# Side-chain replacements in a minibinder against Vibrio flavodoxin

The target is flavodoxin from Vibrio: MSITSLPISDIKNQWLFQHVDVKFPTKESLVGKALYQARLSQAEYRNWSEHKANPVEIFAPDDVYLVDFHRLTVMFSLLQSSWWSDEKEKANVLEFFTQIILSDPCELYVGFIGGKPISAAIVTRSDDTLLVSDFACDHDLISQLNHSIETVRDSFIVDLIERKATTDSADISVYIELM

The starting minibinder is: SEEARIEREKDILESTAEMLYDKLAPHDGSMAEDFAERMRSIIENLEGQERLDRMEELILASIREYIRSANQ

Computed backbone of the complex, before any changes:
């Protein structure tokens, strides 16, 4: 069952927006925020247990990276900009995402295939709830795989959930954001 | 190990540079070639942490230039 409003998604969005809701934001970051919000308005949320996924083993254990320092935030931001085809939109969204300062409760992840960065997502934890959101990918590189974007997405999400399962996952509700 | 960390971060920065080049090239070929030449010089002439730092500096400066130029 799809959900259009979810408390943990509000936590992620507030965390993301606070990086540009500052005293002296760049104009470009505010335009990027508006572009992101327009795309976000189409988001749906689903409990992972109800999602009919058919993942495949694409990612080796060392192919999915937690972004734990600022130089990886640029790579994450470049992947996120892939959703916008217009050059000015890409640039403004890039400015928006590069304002991220790494902090709780959100973690950024990048997935690699064949040594190339191909996927990105945000993982948010709040109490007994986990959200995997903001999936992005290199569309050109994925077109060279024998798998759909949805299969790659679901495979990436499975890997991320498994990484978080070292905490008491039996009591954790997992949601995913779909666009 | 410190050597392994530096090599891994170099690989990540090289991948990031390739992604940025792919954004710059259709926007402004002269900007893209200048970035590539400067990046190649850093990779060939520096090593260790200093190389990582200069690669990152160039990437960030080039992103800023790209954003400004794309909004003109």
């Amino acid at each position: 069952m799809s959900i259009t409003s979810l408390p943990i998604s509000d936590i992620k969005n507030q965390w993301l927006f606070q990086h540009v809701d500052v005293k002296f934001p760049t104009k470009e970051s505010l335009v990027g925020k508006a572009l992101y919000q327009a795309r976000l308005s189409q988001a749906e949320y689903r409990n992972w247990s109800e999602h009919k996924a058919n993942p495949v083993e694409i990612f080796a254990p060392d192919d999915v990276y937690l972004v734990d320092f600022h130089r990886l935030t640029v790579m994450f931001s470049l992947l996120q900009s892939s959703w916008w085809s217009d050059e000015k939109e890409k640039a403004n969204v890039l400015e928006f995402f590069t304002q991220i300062i790494l902090s709780d409760p959100c973690e950024l992840y990048v997935g690699f295939i064949g040594g190339k960065p191909i996927s990105a997502a945000i993982v948010t934890r709040s109490d007994d709830t986990l959200l995997v959101s903001d999936f992005a990918c290199d569309h050109d590189l994925i077109s060279q795989l024998n798998h759909s974007i949805e299969t790659v997405r679901d495979s990436f999400i499975v890997d991320l959930i498994e990484r978080k399962a070292t905490t008491d996952s039996a009591d954790i509700s997992v949601y995913i954001e779909l666009m | 190990s410190e050597e392994a960390r530096i090599e891994r971060e170099k690989d990540i920065l090289e991948s990031t540079a390739e992604m940025l080049y792919d954004k710059l090239a259709p926007h402004d070929g002269s900007m893209a070639e200048d970035f590539a030449e400067r990046m190649r010089s850093i990779i060939e002439n520096l090593e260790g942490q200093e190389r990582l730092d200069r690669m990152e500096e160039l990437i960030l400066a080039s992103i800023r230039e790209y954003i400004r130029s794309a909004n003109q």

All structures and outcomes here are computed rather than measured, so every statement about binding is a prediction.

## E56D/N71F

Both replacements sit in binder helix 3. E56 packs against target R71 and forms a salt bridge with it, while the binder's own N71 touches target K88 and hydrogen-bonds to N92.

The modelled interface deteriorates sharply, leaving the starting design as the reference. D56 keeps the bridge, but F71 lies against target E28 and N92 without the hydrogen bond, and binder I67 loses target A91. That makes N71F suspect, though neither replacement is isolated.

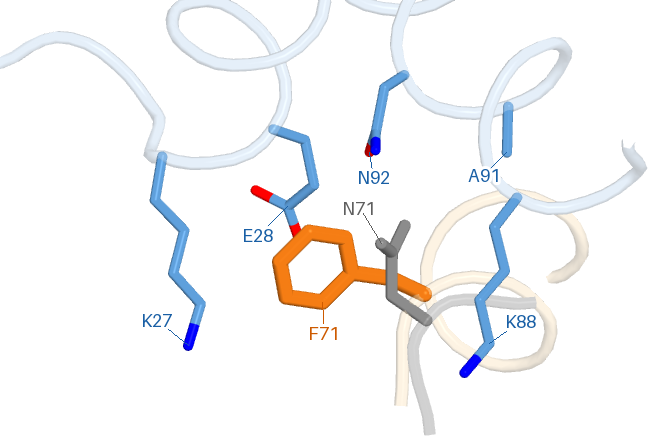
Binder N71F near target E28, K88 and N92, with the old side chain gray, the new one orange and target residues blue. These views use one predicted model apiece and draw its polar contacts as dashes; some don't hold up in repeat predictions, and the text doesn't count them.

## R8F/P26K

In binder helix 1, R8 rests on target Y65, and P26 has no lasting contact.

This candidate is a better predicted binder and becomes the reference. F8 reaches both Y65 and F69 of the target, while K26 only grazes E87. Binder I12 gains target F112 and binder K23 hydrogen-bonds to target S81, although binder I63 loses target V74. A ring meeting two aromatic neighbours plausibly explains the gain, but K26 may contribute.

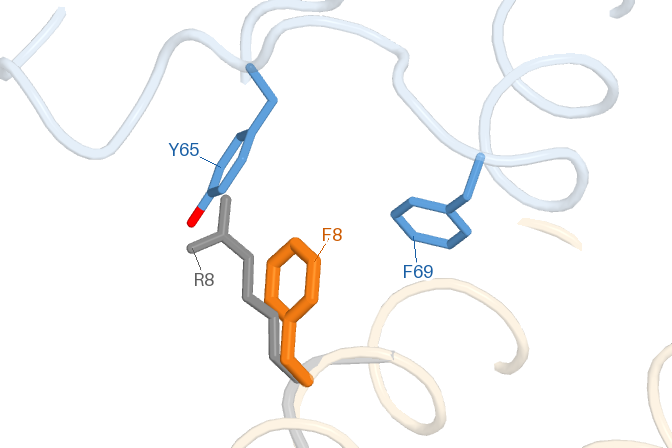
Binder R8F beside target Y65 and F69.

## I59L/L60I

These helix 3 residues make only glancing contact: I59 with target V74, and L60 with target H70 and V74.

The swap is predicted to weaken binding and is dropped. Neither new side chain holds a contact, and binder K23 loses its bond to target S81. Since the residues are isomers, branching may matter even at this fringe.

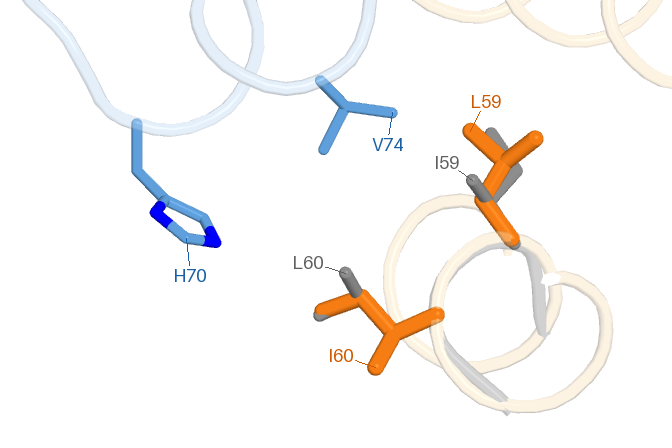
Binder I59L/L60I with target H70 and V74.

## I67N

Late in helix 3, binder I67 nestles against target E28, A91 and E95.

Asparagine is predicted to be harmful, so isoleucine stays. N67 retains A91 and hydrogen-bonds to E95 but loses E28. An added hydrogen bond probably cannot repay the lost nonpolar packing and the cost of stripping water from an amide.

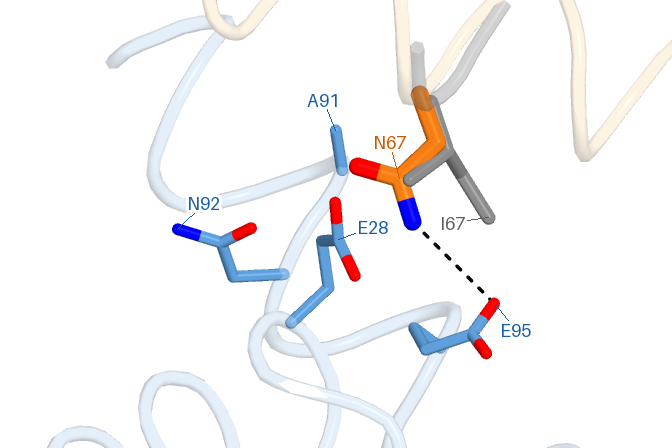
Binder I67N among target E28, A91 and E95.

## F8H/Y66R

Binder F8 contacts target Y65 and F69. Y66, in helix 3, covers target A91 and L94 and hydrogen-bonds to E87.

The result is a much poorer predicted binder than the reference. H8 keeps only Y65, and R66 gives up A91 and L94 for a salt bridge and a backbone hydrogen bond with E87. Polar links appear to be a poor trade for this packing, though the blame cannot be divided.

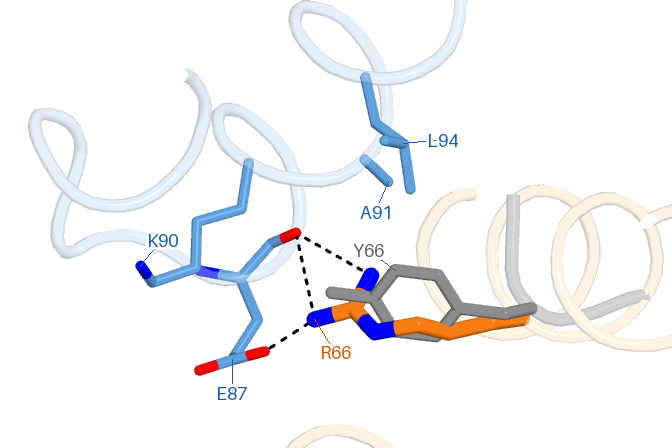
Binder Y66R near target E87, A91 and L94.

## L52Q/I67F

In helix 3, L52 just brushes target R71, while I67 sits against target E28, A91 and E95.

This pair is predicted to weaken binding greatly and is discarded. The binder cannot be placed reliably, so there are no new contacts to interpret. A ring may be too bulky at position 67, but L52Q could also matter.

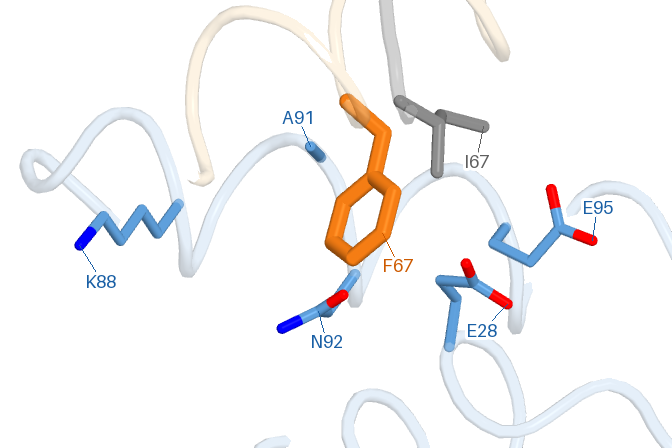
Binder I67F with target E28, A91 and E95.

## E56D/I59K

In the reference, binder E56 lies against target H70 and R71, hydrogen-bonding to the first and pairing charges with the second. Binder I59 skims target V74.

The candidate is expected to be a far weaker binder, and the reference stands. No dependable binding geometry emerges. Shortening the acid while adding a positive charge near target R71 could be responsible, but that is conjecture.

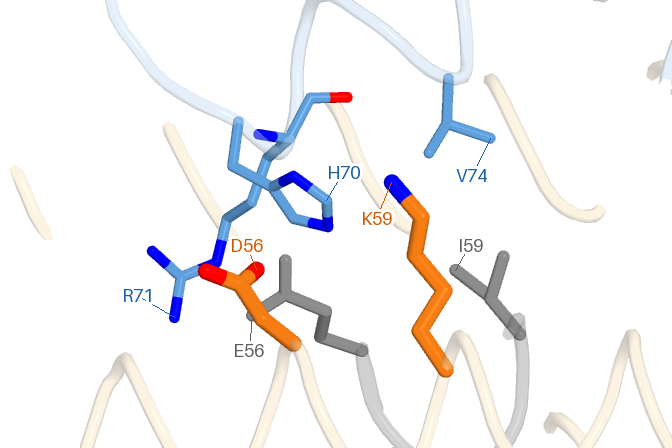
Binder E56D/I59K laid onto the earlier design's pose, with target H70, R71 and V74.

## I67Y

This replacement alters only the isoleucine that meets target E28, A91 and E95.

Tyrosine is predicted to be very harmful and is not kept. The complex is too uncertain to read contacts from. Together with the asparagine and phenylalanine candidates, this suggests a site suited to a compact, nonpolar side chain.

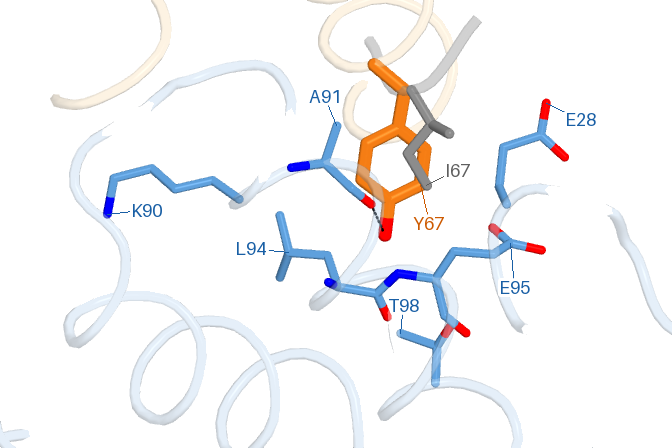
Binder I67Y near target E28, A91, L94 and E95.

## Y66A

Alanine replaces the binder tyrosine that lies over target A91 and L94 and bonds to E87.

A far poorer predicted binder results, so Y66 remains. There is no trustworthy placement to inspect, but a methyl group presumably cannot cover the target helix as the ring does.

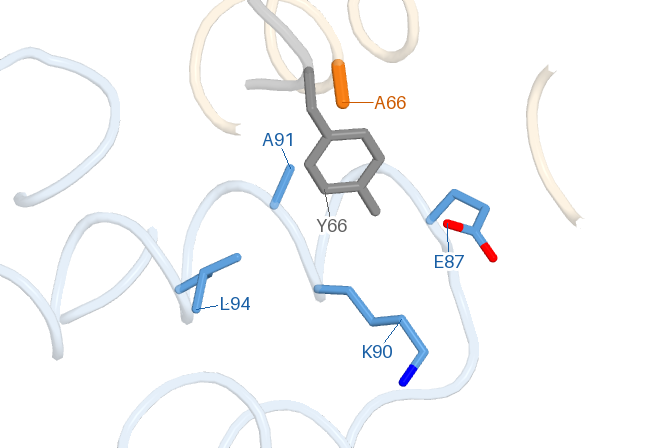
Binder Y66A with target E87, A91 and L94.

## F8V/T16M

Along helix 1, F8 spans target Y65 and F69, and T16 touches target V74.

The modelled interface deteriorates, and neither replacement is retained. M16 reaches target R71, V74 and M75, but V8 has no stable partner, and binder I12 loses target M75 and F112. The loss of packing around position 8 probably outweighs anything methionine adds.

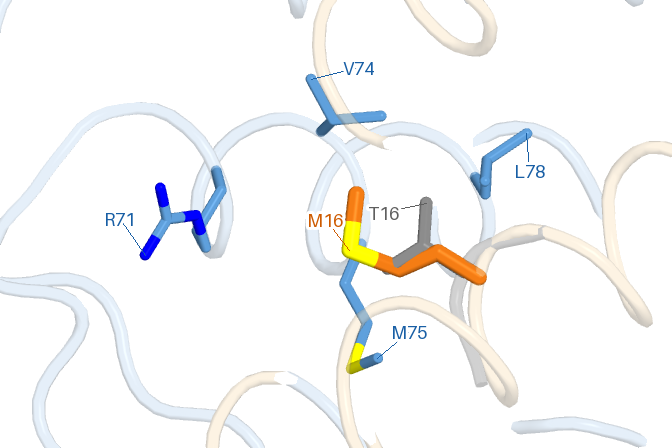
Binder T16M beside target R71, V74 and M75.

## S15E/D53N

S15 in helix 1 rests against target P117, and D53 in helix 3 forms a salt bridge with target R71.

Together these replacements are predicted to strengthen binding, giving a new reference. E15 keeps P117 and adds packing and a salt bridge with target K116, while N53 holds R71 through a hydrogen bond. The new charge pair is a likely benefit, although the two effects are not separated.

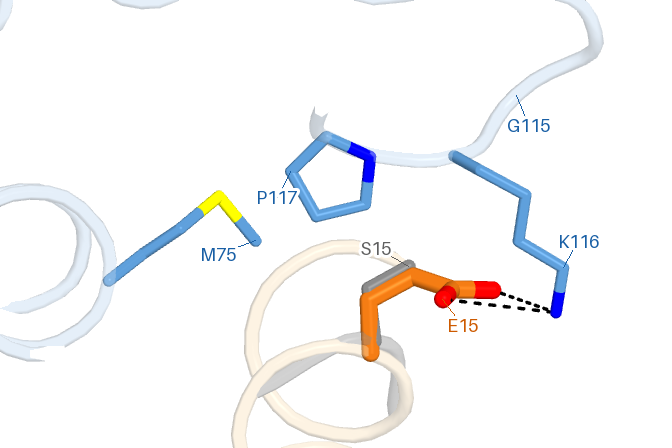
Binder S15E near target K116 and P117.

## E15F

Binder E15 now touches target P117 and pairs with K116.

With phenylalanine, the design is expected to be a weaker binder, so glutamate carries forward. F15 contacts target F112, G115 and P117 but forfeits K116, and binder E56 loses its hydrogen bond to target H70. Charge complementarity seems more useful here than extra hydrophobic surface.

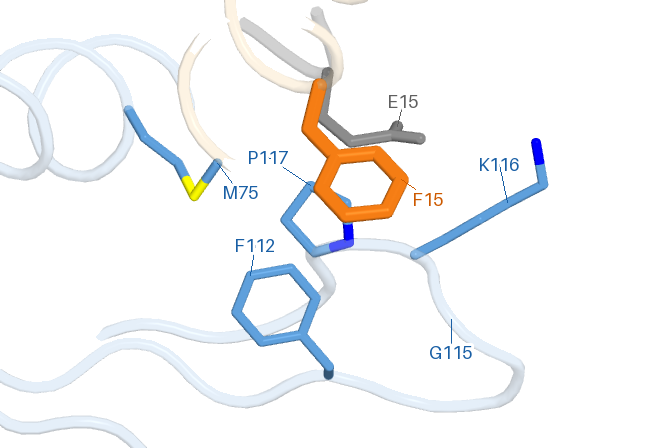
Binder E15F among target F112, G115, K116 and P117.

## E9W/I59Q

E9 in helix 1 leans on target F69 and R71, forming a salt bridge with the latter. Binder I59 lightly touches target V74.

Predicted binding weakens drastically, and the reference is unchanged. The binder has no reliable docked position. Trading a charge pair for a bulky indole is a possible cause, but I59Q cannot be excluded.

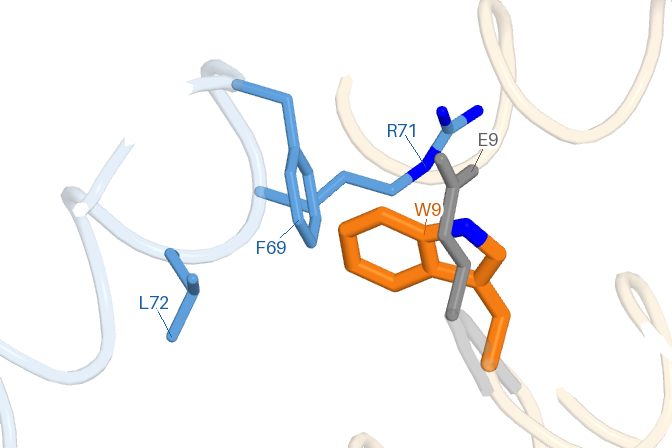
Binder E9W laid onto the earlier design's pose, with target F69, R71 and L72.

## Y66F

This removes just the hydroxyl from binder Y66, which currently packs against target E87, A91 and L94.

The replacement is predicted to be harmless but brings no clear gain, so the reference keeps tyrosine. F66 loses E87 while retaining A91 and L94. Set beside alanine and arginine, it points to the ring as the important part.

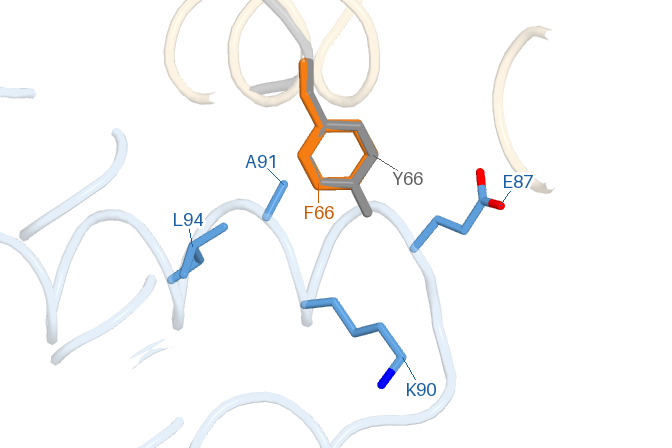
Binder Y66F beside target E87, A91 and L94.

## K23I

K23 in helix 1 touches target L78 and hydrogen-bonds to S81, but its positive charge sits close to target K90.

The modelled interface improves, and this candidate becomes the reference. I23 gives up L78 and S81 and packs against K90. Binder K26 gains a salt bridge to target D140, and binder Y66 exchanges packing on target E87 for a bond to its backbone. Relief of charge repulsion is a reasonable explanation.

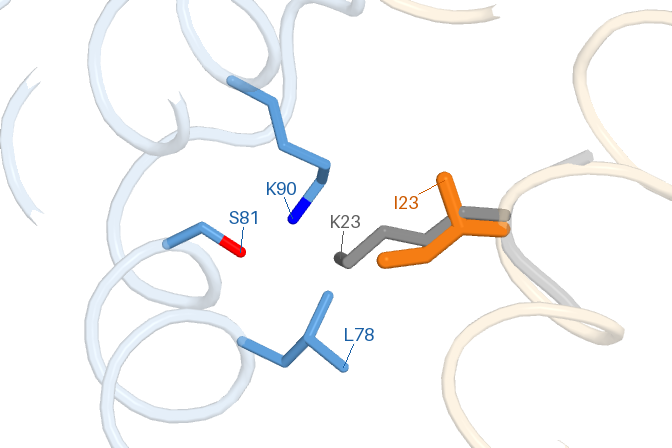
Binder K23I with target L78, S81 and K90.

## E9K/E18N

Both helix 1 glutamates form salt bridges, E9 with target R71 and E18 with target K116. E9 also touches target F69.

The pair is predicted to be harmful and is set aside. K9 keeps only F69, and N18 has no persistent contact. Binder F8 also loses F69, and binder K26 loses target D140. Removing acids from two basic target residues probably accounts for the decline.

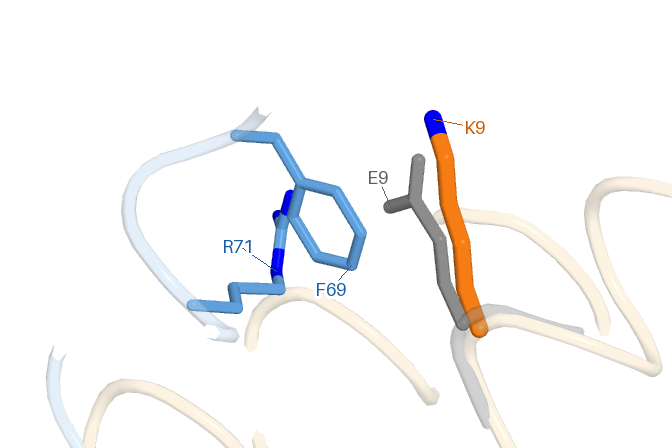
Binder E9K near target F69 and R71.

## The resulting design and the target's preferences

The best design overall carries R8F/S15E/K23I/P26K/D53N and is a far better predicted binder than the start, with a confidently modelled interface.

Its sequence is: SEEARIEFEKDILEETAEMLYDILAKHDGSMAEDFAERMRSIIENLEGQERLNRMEELILASIREYIRSANQ

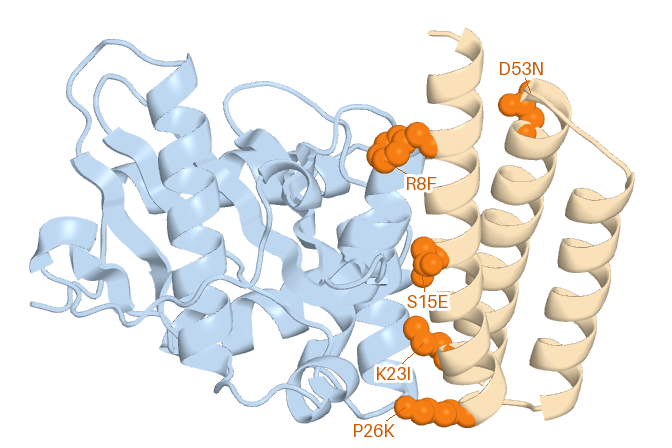
The whole final complex, with the target pale blue, the binder pale orange and side chains that differ from the start as orange spheres.

On binder helix 1, the predictions favor phenylalanine at 8 against target Y65 and F69, an acid at 9 for target R71, and acids at 15 and probably 18 for target K116. Position 23, beside target K90, does better with isoleucine than lysine. Binder I12, L13 and M19 supply further packing, though they are never varied.

On helix 3, they favor an aromatic ring at 66 and a compact aliphatic residue at 67, both against the target helix bearing A91. Binder N53 and E56 provide polar partners for target R71, as binder N71 does for target N92, but that evidence comes only from paired replacements.

The predictions argue against placing positive charge near target R71 or K90, losing the ring at binder position 8 or 66, and putting polar or bulky residues at 67. Binder I59 and L60 also deserve caution: their contacts are light, yet every candidate that changes either is a poorer predicted binder.